Substitutions in a minibinder against ApaG

The target is the Co2+/Mg2+ efflux protein ApaG from a Marinimicrobia bacterium, or possibly one domain of it. Its binding site consists mostly of beta strands, along with a loop and part of a helix.

Target sequence: MNKLDKINISCKSSYLEQRSDKSKHLYFFVYNIQILNESVKAYQLLSRYWEITDSNQNKQIIKGDGVVGEQPIIEPKQKFSYNSFCPLKTQFGTMKGYYIFRENSSGDEYKVKIPEFVLTVPNSIN

Starting binder, 94 residues: MSEYEKDLKKVLKAMEAIKSFLKDDEGYSDDEVAEIYSKLKDELKRQGLKDLKIEVDIPGEGRKAKIWREYIDGENFFNAMVEVDGEKWDLIQY

Backbone model:
């Protein structure tokens, strides 16, 4: 019998040059979150918490219920994915945080960390 | 500015985010965008700001836009999302 209580969070980001305006210090990024339930139990995503930090050490806290207006139930071995945008005033920043999940069978709640990822204007676009 | 006026400006920004996404990223026509915007306005008028939760269909199969109220750190936020072709987009994010 395998270890099956596993939530895997993957994050990707990219810079949106066409939505950015360097003269206004506006740097737009898109990011994709993928959540894989590798366990045998169903989990419901209840809430999110984000810490967004720019290059000037300004921090922005985002927290709220669910994601994209949903509190999805992620069945065993299933994925849930969504996209979002993040404007920064600097060319570099980071995002990190966590989700609160509820194990549907028990009602127990778990904090699952979101791996920190960078938001950066790529050097290859220079 | 009153709390109501602040919240109304936030809802209008959410509506503009949907309009811009549909036009600029999904290539909807001006007429289609205007119709969707009108549906959002009608729902805002019907529901008011308290417990606001808007969901409207977008032309195409399985496509929709949503605006909903969220209370974060003692402040009201009005979020927007669009679902197109199985992809969910959180347009406000904060």
């Amino acid at each position: 019998m395998n270890k099956l209580d596993k939530i895997n969070i993957s994050c990707k980001s990219s810079y949106l040059e066409q939505r950015s305006d360097k003269s206004k210090h506006l740097y737009f990024f898109v990011y994709n979150i993928q959540i894989l339930n590798e366990s045998v139990k169903a989990y419901q995503l209840l809430s999110r918490y984000w810490e967004i930090t720019d290059s000037n050490q300004n921090k922005q806290i985002i927290k709220g219920d669910g994601v994209v207006g949903e509190q999805p139930i992620i069945e065993p071995k299933q994925k849930f994915s969504y996209n979002s945008f993040c404007p920064l005033k600097t060319q570099f920043g980071t995002m990190k945080g966590y989700y609160i999940f509820r194990e549907n069978s028990s009602g127990d709640e778990y904090k699952v960390k979101i791996p920190e990822f960078v938001l950066t204007v790529p050097n290859s676009i220079n | 500015m009153s709390e109501y006026e602040k919240d109304l400006k936030k809802v209008l920004k959410a509506m503009e985010a949907i309009k811009s996404f549909l036009k600029d990223d999904e290539g909807y026509s001006d007429d289609e965008v205007a119709e969707i915007y009108s549906k959002l306005k009608d729902e805002l008028k019907r529901q008011g700001l308290k417990d606001l939760k808007i969901e409207v269909d977008i032309p195409g199969e399985g496509r929709k836009a949503k605006i909903w109220r969220e209370y974060i750190d003692g402040e009201n936020f009005f979020n927007a999302m669009v679902e197109v072709d199985g992809e969910k987009w959180d347009l406000i994010q904060y």

All structures and outcomes here are computed, so a change in binding is a prediction and never a measurement. Each round alters the current lead, initially the starting binder, and is compared with it.

1. What happens on changing tyrosine 94 to aspartate? This last residue of the binder's fourth strand grazes the target's Arg48, Gln60 and Ile62. The substitution is predicted to diminish binding and is dropped. The variant has no reliable docked position, so one can only suggest that the aromatic ring offers useful surface that a short acid cannot.

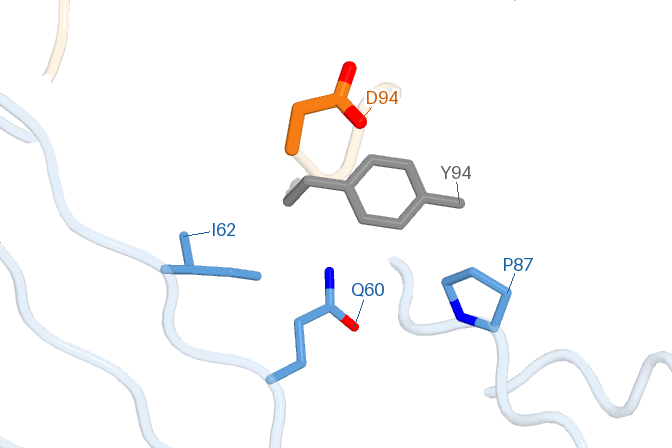
Tyrosine 94 to aspartate near the target's Gln60, Ile62 and Pro87, with the old side chain gray, the new one orange and target residues blue. Throughout, dashed lines are the polar contacts of just the one model drawn; a bond that most other predictions lack is treated as absent in the text.

2. How does the binder fare with aspartate 90 to arginine? Asp90, in strand 4, makes a backbone-to-backbone hydrogen bond with the target's Asn83 and rests against its Ser84. Predicted affinity is much lower, and the lead stands. The complex cannot be modelled with confidence. A long, positive side chain may fit poorly where the two backbones pair.

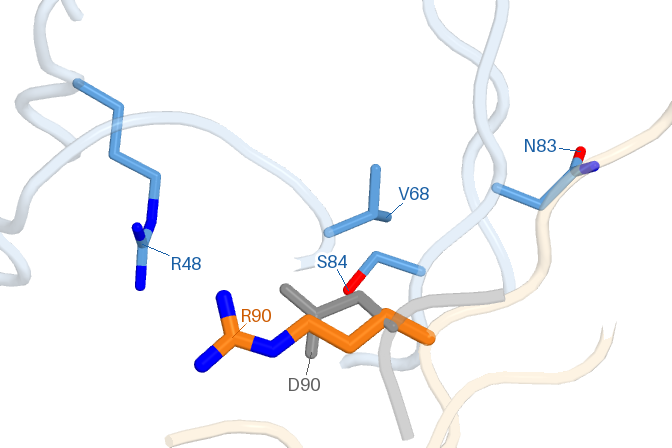
Aspartate 90 to arginine, with the target's Arg48, Val68, Asn83 and Ser84.

3. What follows from glutamate 61 to lysine together with glycine 62 to asparagine? Both lie in a binder loop with no lasting target contact. Predicted affinity is about the same, and neither is kept. The new residues also stay clear of the target, which probably explains the tolerance, although the binder's Tyr94 gains a hydrogen bond to the target's Gln60.

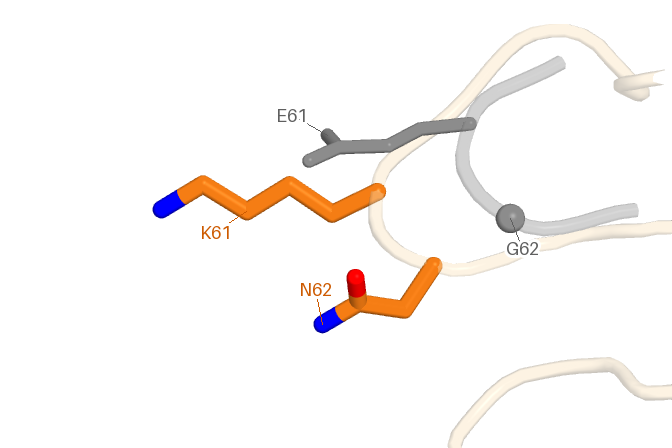
Glutamate 61 to lysine and glycine 62 to asparagine, with no target residue near enough to draw.

4. What is the effect of glutamate 70 to arginine? The binder's Glu70, in strand 2, forms a salt bridge with the target's Arg48. The substitution is predicted to diminish binding, so the glutamate stays. No dependable arrangement of the complex emerges, but a positive charge is plausibly unwelcome near the target's Arg48 and Lys63.

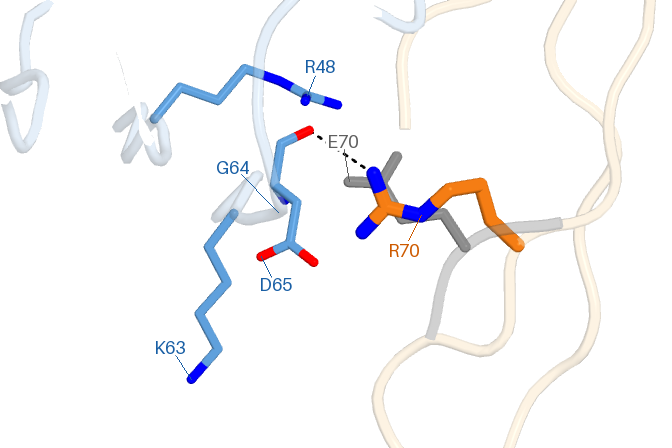
Glutamate 70 to arginine, with the target's Arg48, Lys63, Gly64 and Asp65.

5. What about glutamate 26 to isoleucine with phenylalanine 77 to tyrosine? The binder's Glu26 is in helix 1 and its Phe77 in strand 3, and neither touches the target steadily. The pair is predicted to boost binding, and both enter the current lead. Neither new residue makes a steady contact, so the interface does not explain the gain, and neither can be credited alone.

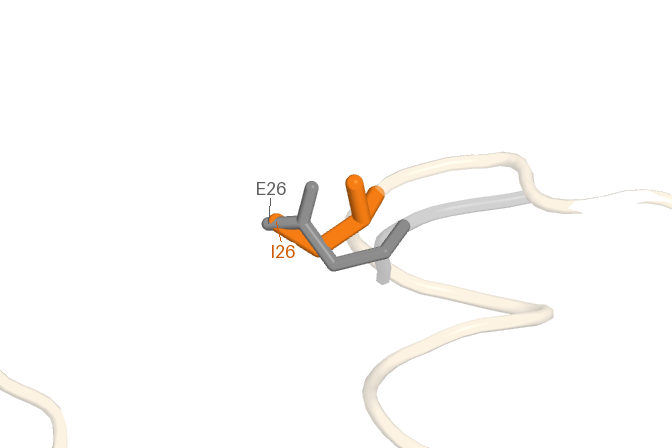
Glutamate 26 to isoleucine, with no target residue within drawing range.

6. What comes of lysine 88 to methionine plus leucine 91 to valine, both in strand 4? Lys88 lies against the target's Val68, Glu70, Phe80 and Tyr82, forms a salt bridge with that glutamate, and hydrogen-bonds through its backbone to Asn83. Leu91 brushes the target's Phe85. Predicted affinity is lower, and the pair is discarded. Met88 keeps the backbone bonds but loses the salt bridge and Tyr82, while Val91 still brushes Phe85. The lost charge is a likely cause, though the valine may contribute.

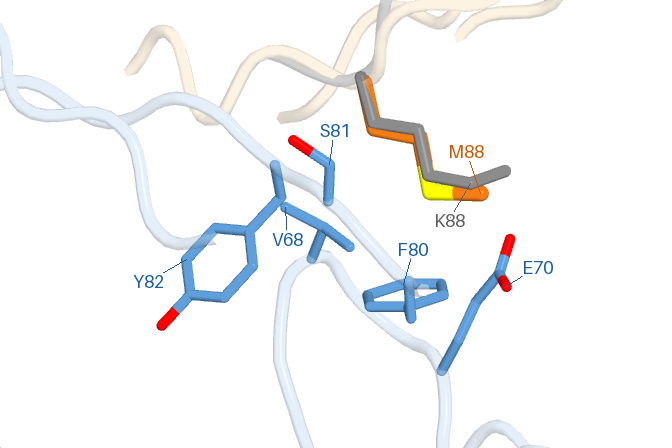
Lysine 88 to methionine, with the target's Val68, Glu70, Phe80, Ser81 and Tyr82.

7. How does tryptophan 89 to tyrosine affect binding? Trp89, in strand 4, leans on the target's Asn83 and Phe85. The substitution is predicted to diminish binding and is not kept. Tyrosine touches the same residues, and the binder even gains contacts through Ile72 and Tyr94. Perhaps the smaller ring covers this patch less fully than tryptophan does.

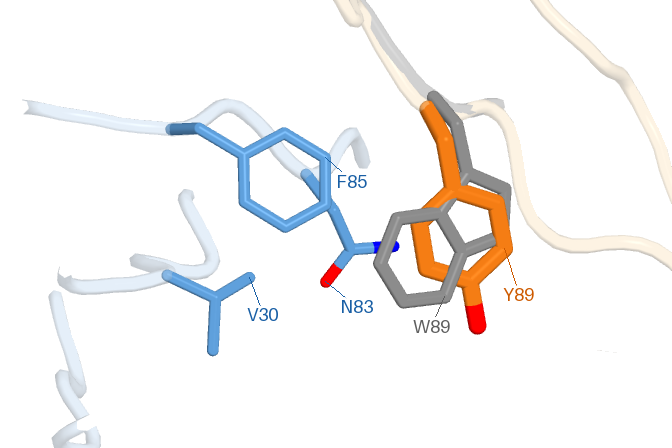
Tryptophan 89 to tyrosine, with the target's Val30, Asn83 and Phe85.

8. What results from methionine 81 to alanine? Met81, in strand 3, makes only glancing contact with the target's Val68 and Glu70. Predicted affinity is higher, and this becomes the current lead. Ala81 sits against Val68, while the binder's Ile72 and Asp73 engage the target's Lys63, the latter by a salt bridge. The small side chain may let the surfaces settle closer, even though the binder's Glu70 now approaches the target's like-charged Asp65.

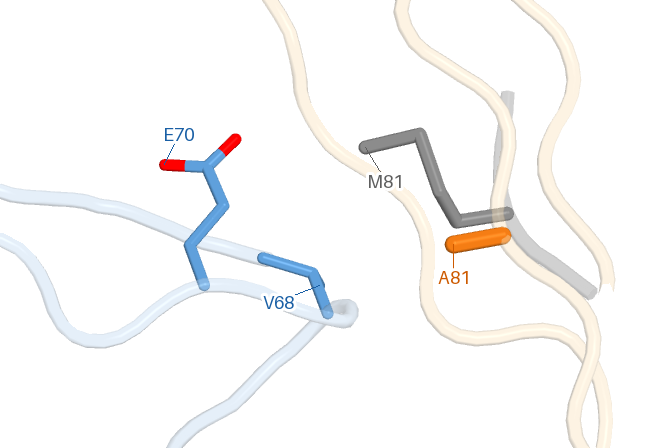
Methionine 81 to alanine, with the target's Val68 and Glu70.

9. Where does lysine 88 to glutamine leave the design? Lys88 here contacts the target's Val68, Glu70 and Phe80, with its salt bridge to that glutamate and its backbone bonds to Asn83. Predicted affinity is far lower, so lysine remains. The variant cannot be placed reliably on the target. Glutamine is polar but neutral, which suggests that hydrogen bonding is no replacement for the charge.

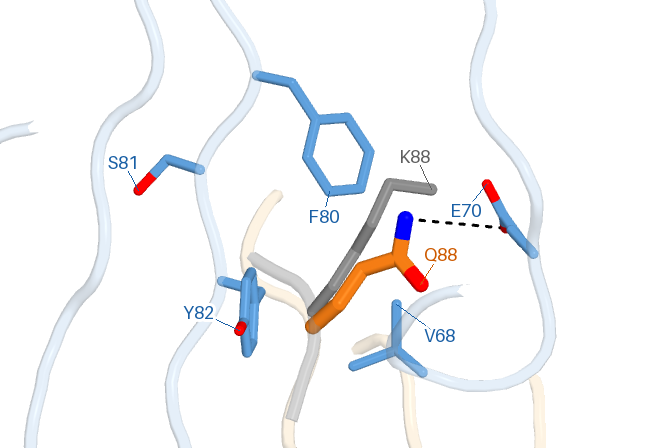
Lysine 88 to glutamine, with the target's Val68, Glu70, Phe80, Ser81 and Tyr82.

10. What does aspartate 25 to glutamate do? Asp25, in helix 1, forms a salt bridge with the target's Arg19. The substitution is predicted to boost binding and is carried forward. Glu25 only skims Arg19, so the contacts do not account for the result. Glutamate generally suits helices better than aspartate, which might help the binder hold its shape.

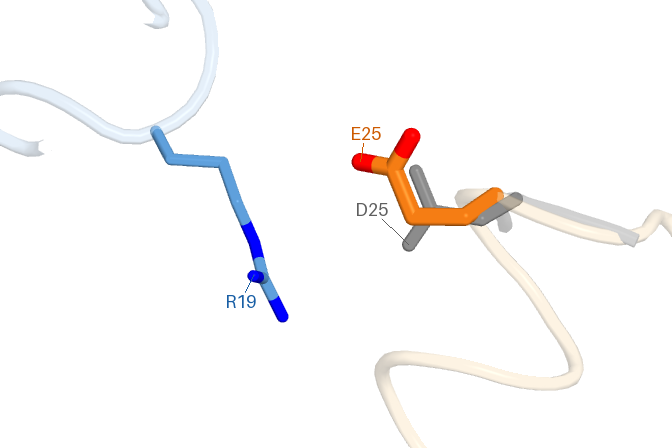
Aspartate 25 to glutamate, with the target's Arg19.

11. What happens with isoleucine 92 to glycine? Ile92, in strand 4, rests on the target's Phe28 and Pro87. Predicted affinity is higher, and the glycine joins the current lead. Gly92 has no steady target contact, and the binder's Asp90 moves from the target's Val68 and Tyr82 to its Ser84. Removing the branched side chain may let the strand seat more comfortably, though the contacts alone do not establish this.

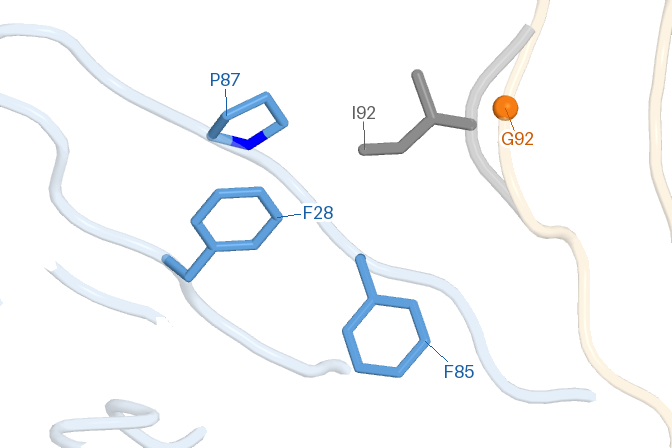
Isoleucine 92 to glycine, with the target's Phe28, Phe85 and Pro87.

12. How do glutamate 70 to serine and asparagine 79 to glutamate act together? The binder's Glu70 now lies against the target's Gly64 and hydrogen-bonds to the backbone of Asp65, close to that residue's negative charge. Asn79, in strand 3, grazes the target's Arg48. Predicted binding is essentially unchanged, and the lead stands. Ser70 has no steady contact, whereas Glu79 forms a salt bridge with Arg48. A loss and a gain may cancel, but their separate effects are unknown.

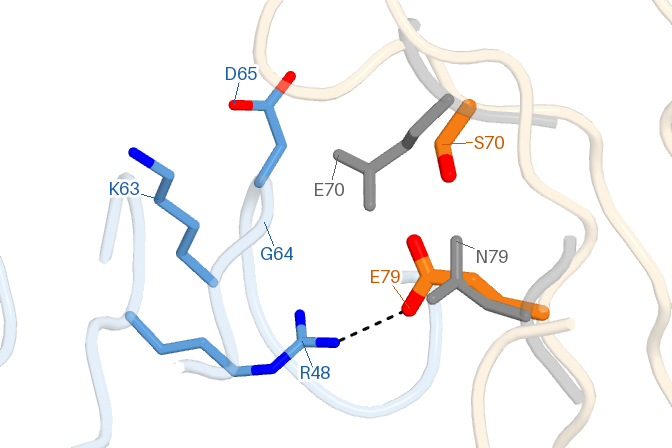
Glutamate 70 to serine and asparagine 79 to glutamate, with the target's Arg48, Lys63, Gly64 and Asp65.

13. What is the outcome of glutamate 83 to histidine? The binder's Glu83, in strand 3, sits near the target's Glu70, which carries the same charge. The substitution is predicted to diminish binding and is set aside. His83 hydrogen-bonds to that glutamate and to the backbone of the target's Val68. However, the binder's Lys66 loses its links to both, and its Lys88 loses a backbone bond to the target's Asn83. Histidine seems to displace interactions worth more than its own.

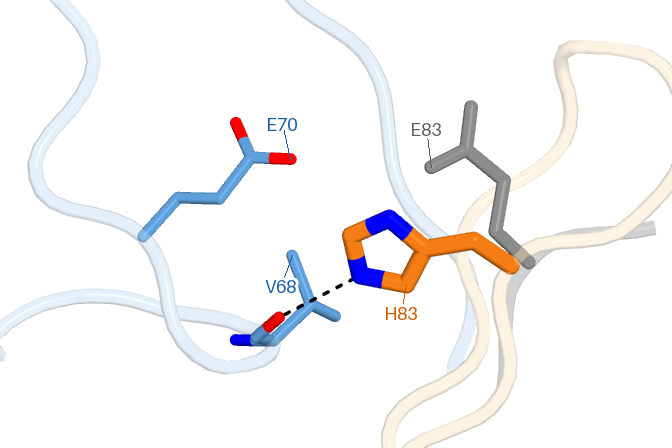
Glutamate 83 to histidine, with the target's Val68 and Glu70.

14. How does lysine 66 to leucine turn out? Lys66, in strand 2, hydrogen-bonds to the backbone of the target's Val68 and forms a salt bridge with its Glu70. Predicted affinity is lower, so lysine is retained. Leu66 makes no lasting contact. As the previous round also suggests, this loop appears to favor a long side chain with a positive, hydrogen-bonding tip.

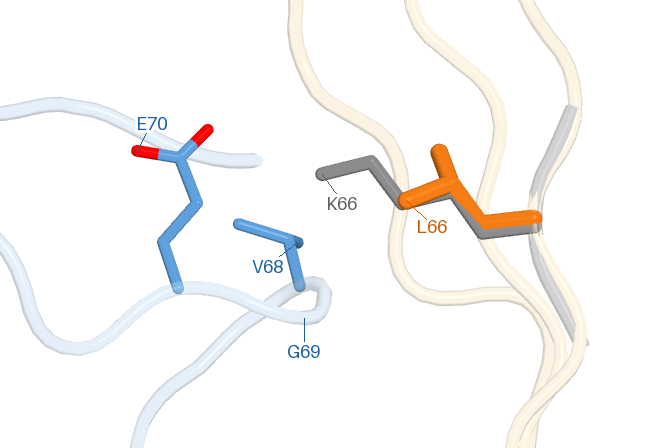
Lysine 66 to leucine, with the target's Val68, Gly69 and Glu70.

15. What follows from aspartate 73 to glutamate? Asp73, in a binder loop, forms a salt bridge with the target's Lys63. Predicted affinity holds about level, and the substitution is not adopted. Glu73 preserves the bridge and also lies against the lysine. A flexible partner can presumably meet an acid of either length.

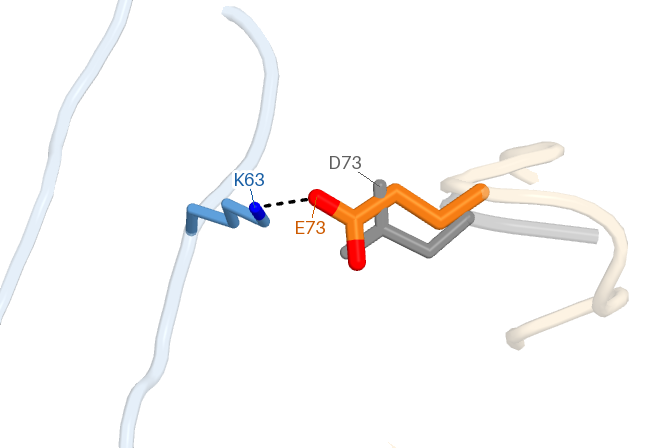
Aspartate 73 to glutamate, with the target's Lys63.

16. What about glutamate 70 to lysine? The binder's Glu70 touches the target's Gly64 and bonds to the backbone of Asp65, despite the neighboring like charge. The substitution is predicted to diminish binding sharply and is dropped. Lys70 forms a salt bridge with Asp65, but the glutamate's backbone bond is gone, as is the one from the binder's Lys66 to the target's Val68. Together with round 4, this suggests that the target's nearby Arg48 and Lys63 make a positive residue costly.

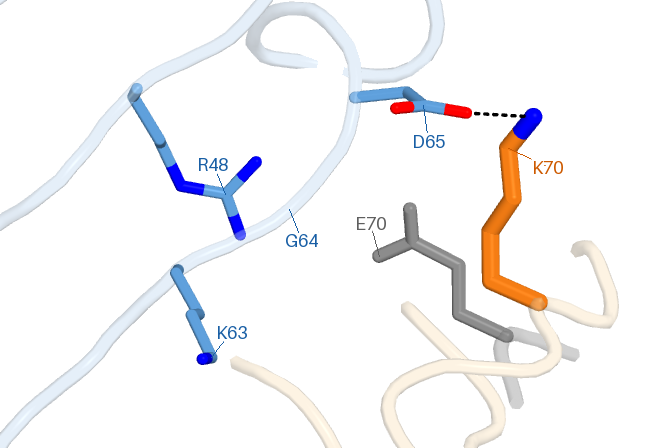
Glutamate 70 to lysine, with the target's Arg48, Lys63, Gly64 and Asp65.

17. What is the effect of isoleucine 72 to threonine? Ile72, in strand 2, lies against the target's Lys63. Predicted affinity is lower, and isoleucine stays. Thr72 still touches Lys63, and the binder's Asp90 gains a hydrogen bond to the target's Ser84. The smaller, more polar threonine probably covers the lysine's hydrocarbon stem less well.

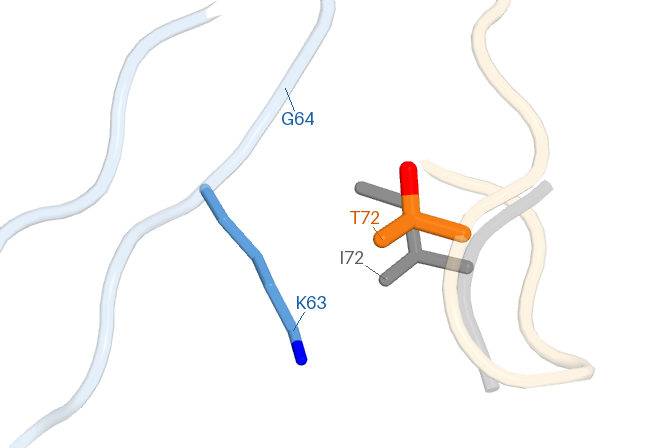
Isoleucine 72 to threonine, with the target's Lys63 and Gly64.

18. How does the design respond to lysine 88 to threonine? Lys88 stretches across the target's Val68, Glu70, Phe80 and Tyr82, pairing with that glutamate and bonding through its backbone to Asn83. The substitution is predicted to diminish binding greatly and is not kept. Thr88 holds on to Val68, Tyr82 and the backbone bonds, but no longer reaches the target's Glu70 or Phe80. Alongside the methionine and glutamine variants, this suggests a need for positive charge on a long side chain.

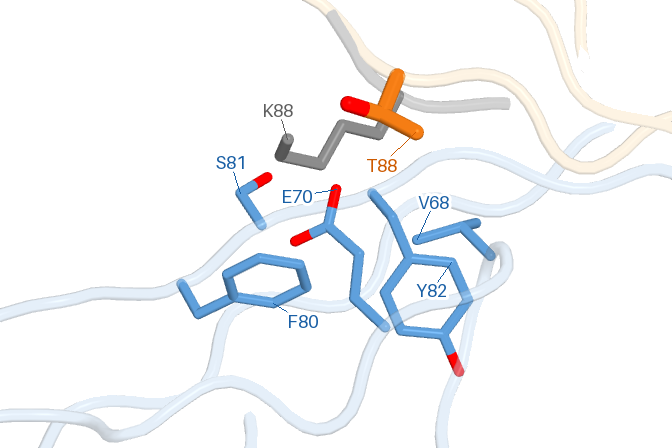
Lysine 88 to threonine, with the target's Val68, Glu70, Phe80, Ser81 and Tyr82.

The best design overall is the lead from round 11, carrying Glu25, Ile26, Tyr77, Ala81 and Gly92. Its predicted affinity is far higher than the starting binder's, and its interface is modelled with confidence.

Final binder: MSEYEKDLKKVLKAMEAIKSFLKDEIGYSDDEVAEIYSKLKDELKRQGLKDLKIEVDIPGEGRKAKIWREYIDGENYFNAAVEVDGEKWDLGQY

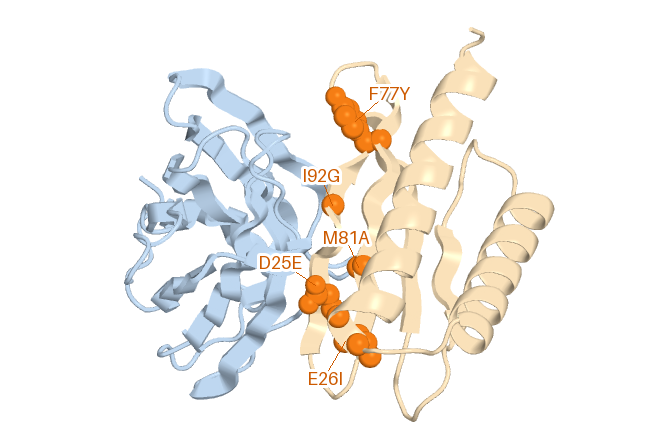
The final complex, with the target pale blue, the binder pale orange and side chains that differ from the start as orange spheres.

For this target, the predictions favor a binder strand that pairs with the backbone of the target's Asn83 through binder positions 88 and 90. Position 88 does best with lysine, reaching over the target's Val68, Phe80 and Tyr82 to its Glu70, which the binder's Lys66 also engages. Tryptophan is preferred at binder position 89, over the target's Val30, Asn83 and Phe85. The target's Lys63 suits a hydrophobic residue at binder position 72 and either acid at 73. Small residues are favored at binder positions 81 and 92, as are glutamate at 25 and the pairing of Ile26 with Tyr77.

The predictions argue against removing the charge of either binder lysine, placing a positive residue at binder position 70 or arginine at 90, and introducing histidine at 83 or aspartate at 94. An apparent charge clash is best judged with its neighbors, since relieving it can cost interactions nearby.